# Side-chain changes in a minibinder against a Nudix hydrolase domain

The starting design was a 73-residue, three-helix minibinder set against a largely hydrophobic face of its target, a Nudix hydrolase domain-containing protein from unclassified Candidatus Dependentiae. All structures and binding outcomes described here were computed rather than measured.

Target sequence: MPNLPDKNCRIGVYGVLIKDNRILMVKTQSGDRLVYNFPGGGIEPNESLEDSLVRECQEEIGAIVTVEKLIFFSQKLYTHSNFPGICSFYIYYEINCNGPIDAAKQGAKWFDLNALPLDQMLDADLEFVQFLKQKSTNSSHY

Starting design: MKELFNEFLDKIDSGEITTEEEYREAFFELKKKILELLKKKGEVSEESFQDTLDFIEFRYKKFKEKIEKEKKQ

Computed backbone of the complex, before any changes:
């Protein structure tokens, strides 16, 4: 059996679609909790990050996306209820979509950036949106 | 990308990295390598690259300052 490090750390790649101060999120099961996160998921063997994200968006929101720019990646390694004993690392890309989005697929929902469902989010995603909030106020420098 | 994480995780599994300081230094280097890889792929603007690098370097600097302060105690 191959002794692959991905059995010891899960790398997740997530797409961030922001329009008109709203962000697209999807529902996912984390242990016994139903949470909101972003379209995306764990990378598969022999799959680039971009290919993984394009595949996940097609599967979860029925969208053909382009991967734009890196926004953020985890500054800590996290644990995840669905992957006990495995650390997780999260990478966030801005995405764009030129075609339709199936907003009802996988419970997809637009949230106002000032009214995010913080009590229904994973710790890694909370770190990310805290970063987004700091960036939006960064012109004040504190 | 996986190769960079494999190298990092191997250092942890082998016991090469055993202290928080060693961990944070290796993780800092991993994050920089990840960012450089993404730049080579043309997936990050110069501004976004520099912003991300500054953020990573700032957090590492704060960690090193904290450790140095604790060693002076």
């Amino acid at each position: 059996m191959p002794n692959l490090p991905d059995k010891n750390c899960r790398i997740g790649v997530y797409g961030v679609l922001i329009k008109d101060n709203r962000i697209l999120m999807v529902k996912t099961q984390s242990g016994d909790r139903l949470v909101y996160n972003f379209p995306g998921g764990g990378i598969e063997p022999n799959e680039s990050l971009e290919d993984s994200l394009v595949r996940e968006c097609q599967e979860e929101i029925g969208a053909i996306v382009t991967v734009e720019k890196l926004i953020f990646f985890s500054q800590k390694l996290y644990t995840h209820s669905n992957f006990p004993g495995i650390c997780s690392f999260y990478i966030y890309y801005e995405i764009n979509c030129n075609g339709p989005i199936d907003a009802a697929k996988q419970g997809a929902k637009w949230f106002d950036l000032n009214a995010l469902p913080l009590d229904q989010m994973l710790d890694a995603d909370l770190e990310f949106v805290q970063f987004l909030k700091q960036k939006s106020t960064n012109s004040s420098h504190y | 990308m996986k190769e960079l994480f494999n190298e990092f995780l191997d250092k942890i599994d082998s016991g090469e990295i055993t202290t928080e300081e060693e961990y944070r230094e290796a993780f800092f280097e991993l994050k920089k390598k990840i960012l450089e890889l993404l730049k080579k792929k043309g997936e990050v603007s110069e501004e976004s690259f520099q912003d991300t690098l500054d953020f990573i370097e700032f957090r590492y600097k704060k960690f090193k300052e904290k450790i140095e302060k604790e060693k002076k105690q």

Binder helix 1 placed Phe5 against target Cys9, Ile11 and Phe89. Helix 2 laid Phe27 across target Phe89 and the loop from Gln75 to Leu77, while helix 3 met the target strand bearing Leu70, Phe72 and Phe73. Each trial changed the best binder so far, called the parent sequence.

## Trial 1: Leu2, Phe9, Val52 and Glu55

With leucine in place of Lys2, phenylalanine in place of Leu9, valine in place of Thr52 and glutamate in place of Phe55, the predicted interaction was greatly weakened. No reliable complex emerged. In the parent, Thr52 had touched target Leu70, and Phe55 had met target Phe72, Gln75 and Phe131. Losing that ring may have mattered, but no change was isolated.

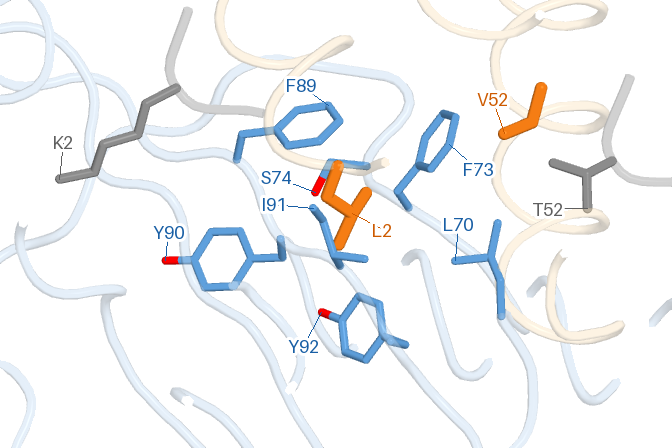
Leucine in place of Lys2 and valine in place of Thr52, overlaid on the parent pose near target Leu70, Phe73 and Phe89, with old side chains gray, new ones orange and target residues blue. Only one of the repeated predictions is pictured each time, with dashes for its possible hydrogen bonds; the text goes by what most predictions agree on, which may be fewer bonds.

## Trial 2: Gln31

According to the prediction, glutamine in place of Lys31 made the binder better at holding the target. This helix 2 position kept its contact with target Phe73 and its hydrogen bond to target Gln75, and added a bond to the backbone of target Ser74. An amide both donates and accepts hydrogen bonds, which probably suited this polar edge. The change was carried forward.

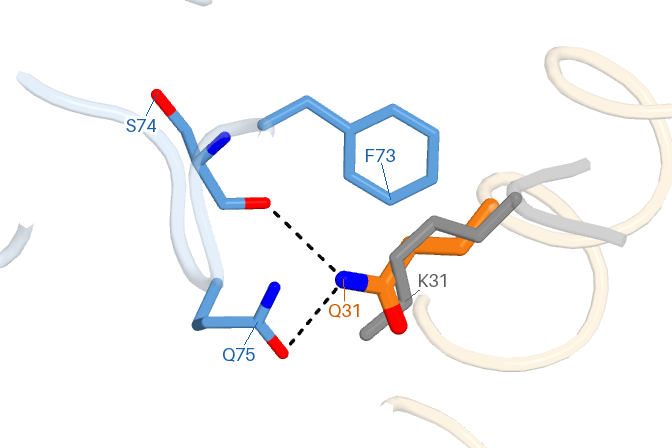
Glutamine in place of Lys31, with target Phe73, Ser74 and Gln75.

## Trial 3: His55

Where histidine was put in place of Phe55, predicted affinity slipped. The smaller, more polar ring on helix 3 still reached target Phe72 and Phe131 but lost Gln75, and presumably covered this aromatic patch less well. Phe55 was retained.

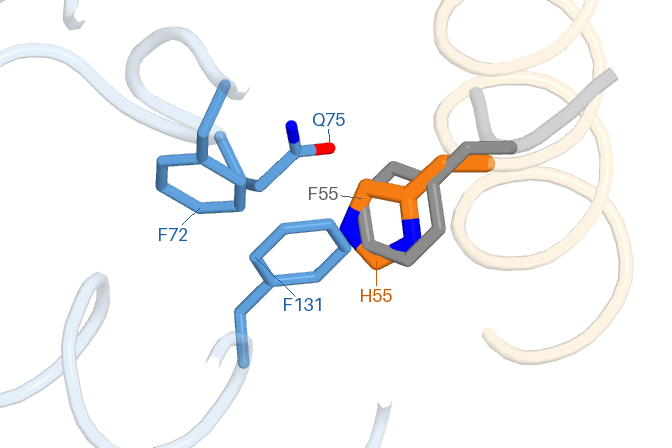
Histidine in place of Phe55, with target Phe72, Gln75 and Phe131.

## Trial 4: Ala44

The variant with alanine in place of Val44 gained predicted affinity. Valine, in the loop before helix 3, had rested on target Leu70, which alanine only grazed, and binder Glu43 lost a hydrogen bond to the backbone of target Glu50. These losses did not explain the gain, although a smaller residue may have eased the loop's fit. Ala44 joined the parent sequence.

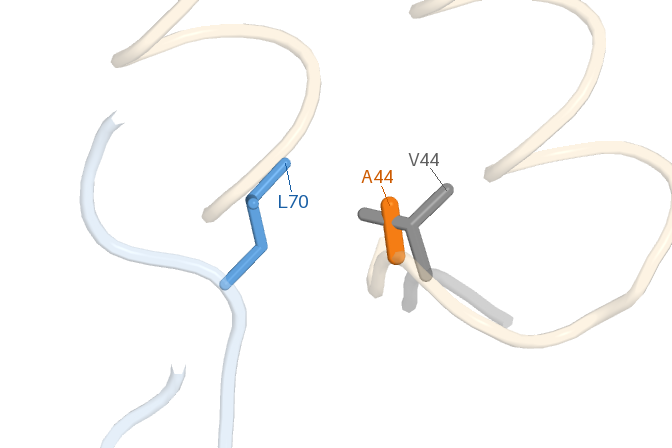
Alanine in place of Val44, with target Leu70.

## Trial 5: Asp36

There was reason to expect that aspartate in place of Glu36 made binding neither stronger nor weaker. Neither acid made lasting contact with the target from this helix 2 position, and the charge was conserved. The parent sequence stood.

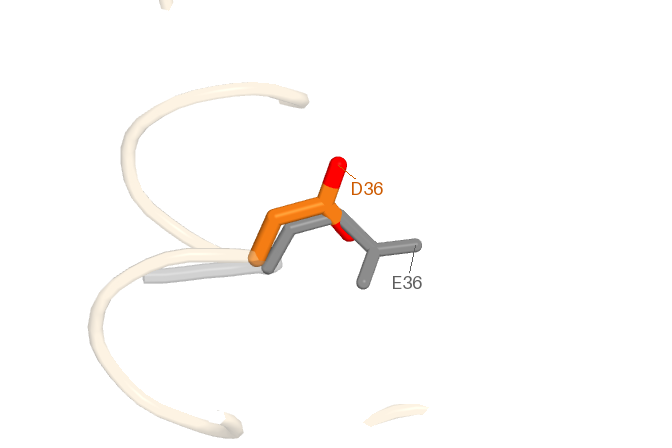
Aspartate in place of Glu36, with no target residue close enough to be drawn.

## Trial 6: Gly38

In the variant with glycine in place of Leu38, the predicted interaction was severely weakened, leaving no dependable pose. Leucine had only brushed target Leu49, Leu70 and Tyr93. Glycine, however, removes hydrophobic bulk and favors helices poorly, so it may also have destabilized helix 2.

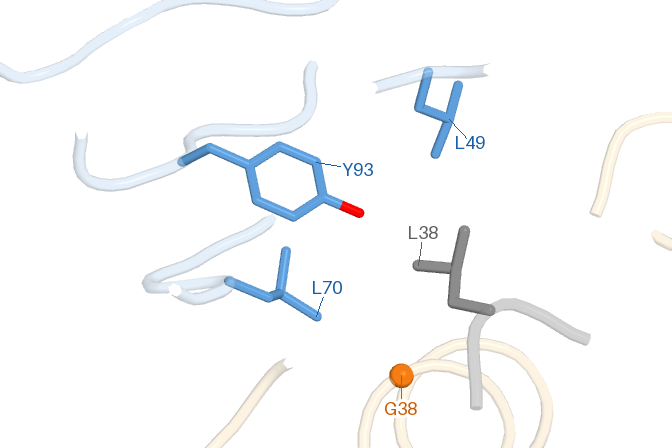
Glycine in place of Leu38, with target Leu49, Leu70 and Tyr93.

## Trial 7: Gly48

The prediction indicated that glycine in place of Ser48 made the binder worse at holding the target. From helix 3, serine had lain against target Leu70 and hydrogen-bonded to its backbone, whereas glycine made only faint contact. New contacts from binder Glu43 to target Ser48 and Glu50, and from binder Glu47 to target Lys69, apparently did not compensate.

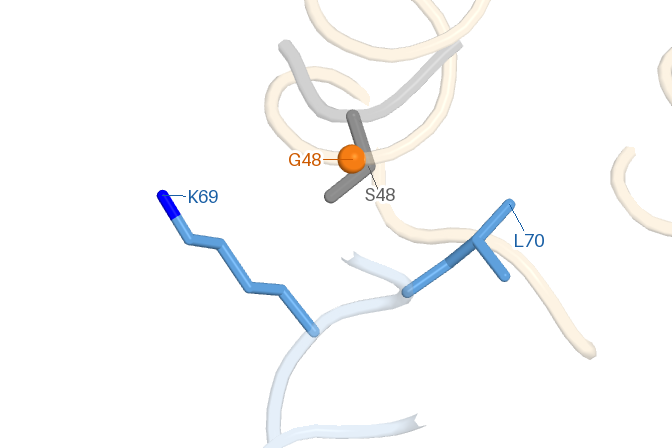
Glycine in place of binder Ser48, with target Lys69 and Leu70.

## Trial 8: Pro13, Pro35, Met43 and Leu51

Where proline stood in place of both Asp13 and Leu35, methionine in place of Glu43 and leucine in place of Asp51, predicted affinity fell sharply. The binder could not be placed with confidence. Leu35 had contacted target Phe73, and the Glu43 side chain had bonded to the backbone of target Leu49, which methionine could not mimic. Prolines in helices 1 and 2 were also plausible causes, since proline interrupts helical hydrogen bonding.

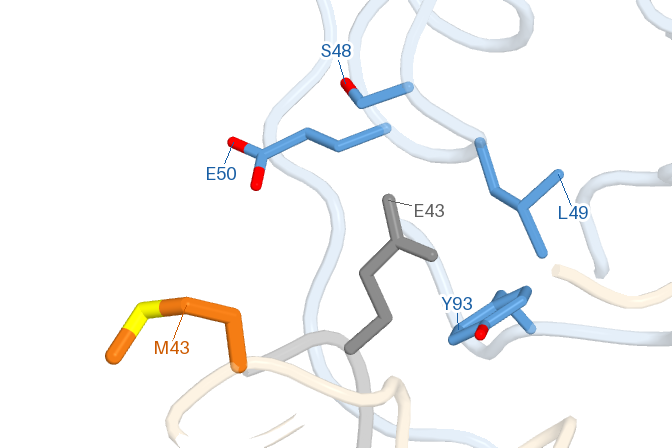
Methionine in place of Glu43, overlaid on the parent pose near target Leu49, Glu50 and Tyr93.

## Trial 9: Trp9, Ser13, Leu31 and Gln43

The variant with tryptophan in place of Leu9, serine in place of Asp13, leucine in place of Gln31 and glutamine in place of Glu43 lost much of its predicted affinity. Trp9 reached target Leu4, Lys7, Leu77 and Cys87, while Ser13 stayed clear of the target. Leu31 met target Phe73 and Phe89 but gave up the bonds to Ser74 and Gln75. Gln43 lost the bond to target Leu49, and binder Phe27 left target Phe89. Added hydrophobic contact seemingly failed to offset these combined losses.

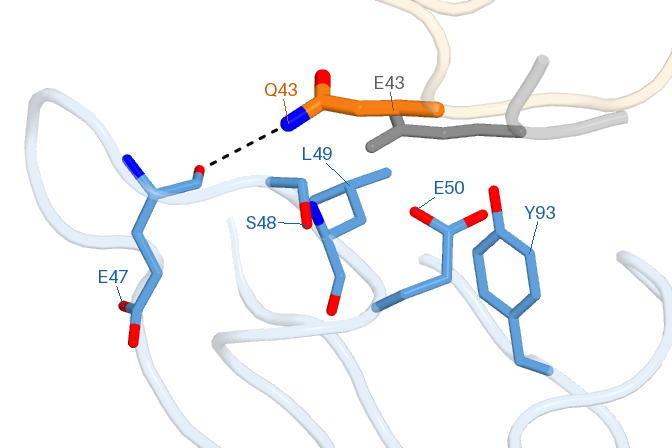
Glutamine in place of Glu43, with target Leu49, Glu50 and Tyr93.

## Trial 10: Met13, Ile23, Val34 and Val35

Methionine in place of Asp13, isoleucine in place of Tyr23 and valine in place of both Ile34 and Leu35 were expected to make binding far weaker. No credible pose was found. Ile34 and Leu35 had covered target Phe89 and Phe73, respectively. Shorter, β-branched valines might have underfilled that surface or strained helix 2, though neither was tested alone.

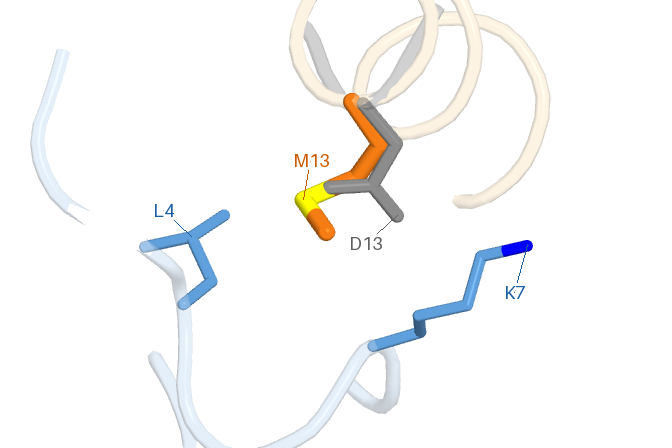
Methionine in place of Asp13, overlaid on the parent pose near target Leu4 and Lys7.

## Trial 11: Val5

With valine in place of Phe5, the modelled interaction was weakened. This helix 1 position kept target Cys9 and Leu77 but no longer reached Ile11 or Phe89. Binder Met1 and Lys2 picked up target Leu49 and Ile11, respectively, yet the hydrophobic patch appeared to need the larger ring.

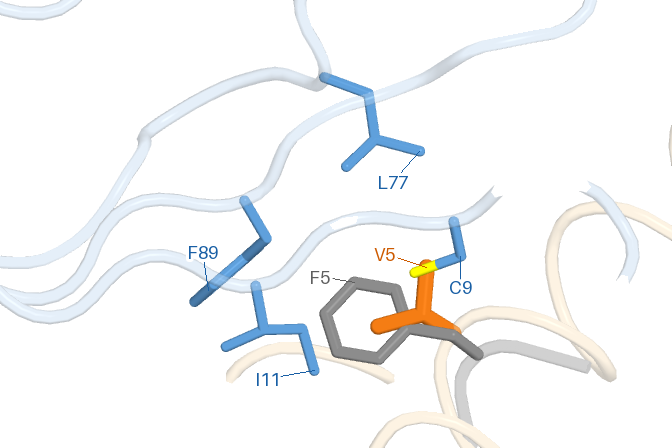
Valine in place of Phe5, with target Cys9, Ile11, Leu77 and Phe89.

## Trial 12: Lys31, Ile52, Tyr55 and Glu59

By the prediction, lysine in place of Gln31, isoleucine in place of Thr52, tyrosine in place of Phe55 and glutamate in place of Arg59 made the binder much worse at holding the target. Its placement became uncertain. The set undid the favorable change at position 31 and altered helix 3 where it had met target Phe72, Phe73, Gln75 and Phe131. Crowding or the charge reversal at position 59 may have contributed.

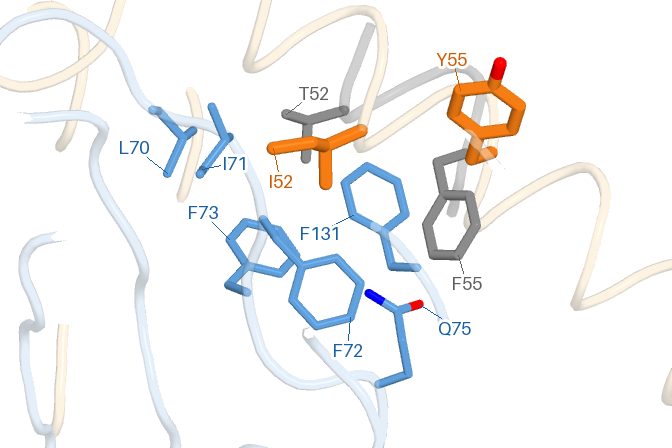
Tyrosine in place of Phe55 and isoleucine in place of Thr52, overlaid on the parent pose near target Phe72, Phe73 and Phe131.

## Trial 13: Val31

Where valine alone was put in place of Gln31, predicted affinity dropped steeply, and no trustworthy complex remained. Valine's side chain could not replace the hydrogen bonds to target Ser74 and Gln75. Together with the lysine and leucine variants, this suggested a preference for a long, polar side chain.

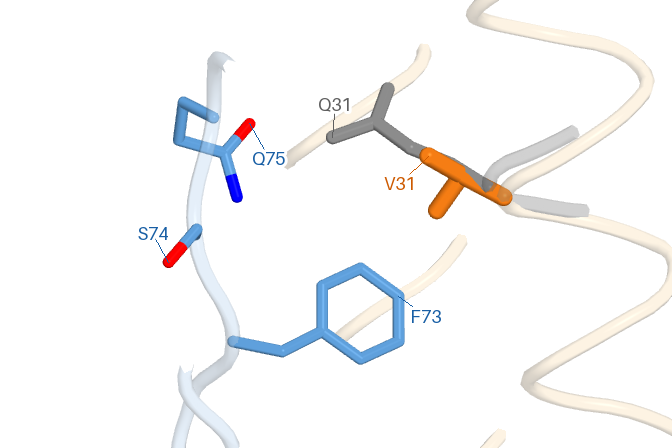
Valine in place of Gln31, overlaid on the parent pose near target Phe73, Ser74 and Gln75.

## Trial 14: Gln55

The variant with glutamine in place of Phe55 lost predicted affinity. Like histidine, glutamine kept target Phe72 and Phe131 but lost Gln75. A new hydrogen bond to the backbone of target Ile71 apparently did not repay the loss of the ring in this parent.

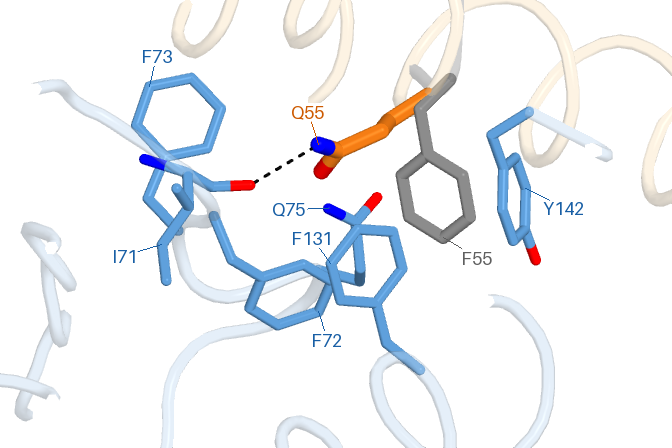
Glutamine in place of Phe55, with target Ile71, Phe72, Gln75 and Phe131.

## Trial 15: Met44

There was reason to expect that methionine in place of Ala44 made binding much weaker. Alanine had sat lightly beside target Leu70, whereas methionine yielded no convincing pose. Predictions worsened from alanine to valine to methionine, suggesting that this loop position had little room.

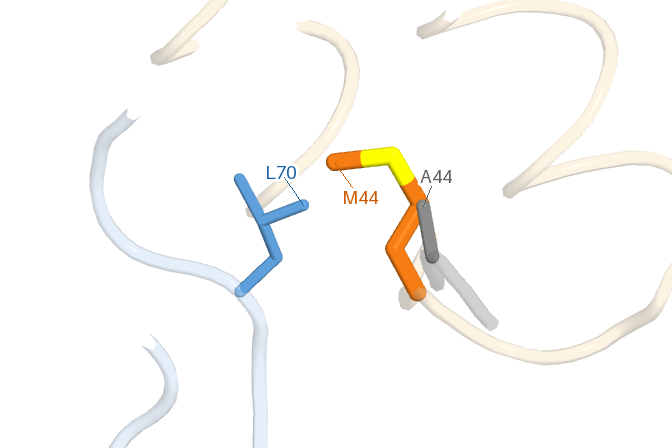
Methionine in place of Ala44, with target Leu70.

## Trial 16: Ile2, Phe9, Val52 and Glu55

With isoleucine in place of Lys2, phenylalanine in place of Leu9, valine in place of Thr52 and glutamate in place of Phe55, the predicted interaction was strengthened. Leu9 had only skimmed the target, but Phe9 settled against its Cys9, Leu77 and Cys87, while binder Phe5 released Leu77. Val52 added target Leu70 and Ile71 to threonine's contact with Phe73. Glu55 kept target Phe72 and Phe131 but lost Gln75, and Ile2 just reached target Ile11.

Broader hydrophobic coverage may have outweighed the loss of Phe55, but no single change could be credited. Trial 1 had differed only in having Leu2 and lacking Gln31 and Ala44, so context evidently mattered. All four changes were carried forward.

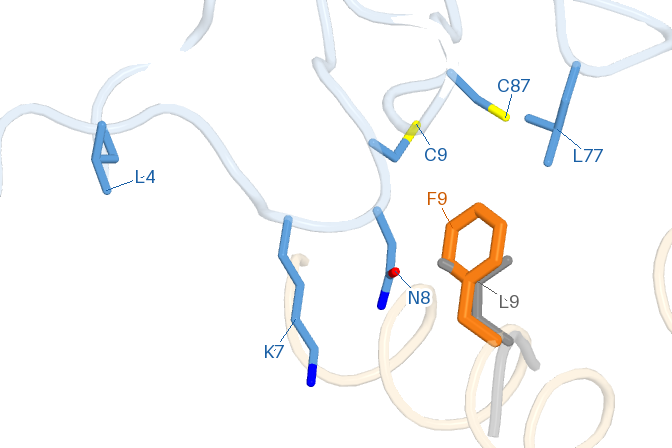
Phenylalanine in place of Leu9, with target Cys9, Leu77 and Cys87.

## Trial 17: Gly48

According to the prediction, glycine in place of Ser48 left the new parent about as good at holding the target. The bond to the backbone of target Leu70 again disappeared, and binder Leu38 and Ala44 also lost contact with Leu70. This time binder Glu47 formed a salt bridge with target Lys69, which may have compensated. Serine was retained.

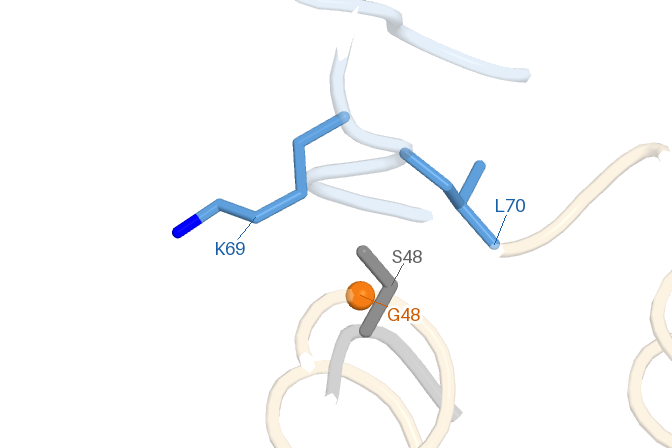
Glycine in place of binder Ser48, with target Lys69 and Leu70.

## The final design and the target's preferences

The best design came from trial 16 and carried Ile2, Phe9, Gln31, Ala44, Val52 and Glu55. It was predicted to bind far better than the starting design, with a confidently modelled interface.

Final design: MIELFNEFFDKIDSGEITTEEEYREAFFELQKKILELLKKKGEASEESFQDVLDEIEFRYKKFKEKIEKEKKQ

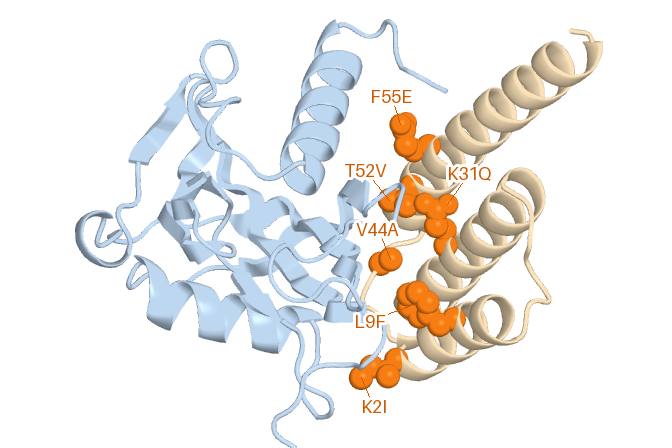
The whole final complex, with the target pale blue, the binder pale orange and side chains that differ from the start as orange spheres.

The predictions favored hydrophobic coverage of the target's strands. In the final binder, Phe5, Phe9 and Phe27 covered the surface around target Cys9, Leu77 and Phe89, while Ile34, Leu35, Leu38, Val52 and Ile56 covered that around Leu70 and Phe73. Polar side chains secured the edges: Gln31 at target Ser74 and Gln75, Glu43 and Ser48 at the backbones of target Leu49 and Leu70, and Arg59 in a salt bridge with target Glu127.

Single changes most clearly supported a large hydrophobic residue at binder position 5, glutamine at 31, leucine over glycine at 38 and a small residue at 44. Serine at 48 mattered in one parent but little in another. Position 55 preferred phenylalanine to histidine or glutamine, and accepted glutamate only amid other changes. The predictions argued against valine at 5 or 31, bulk at 44 and, less directly, helical prolines or trading edge hydrogen bonds for hydrophobic contact.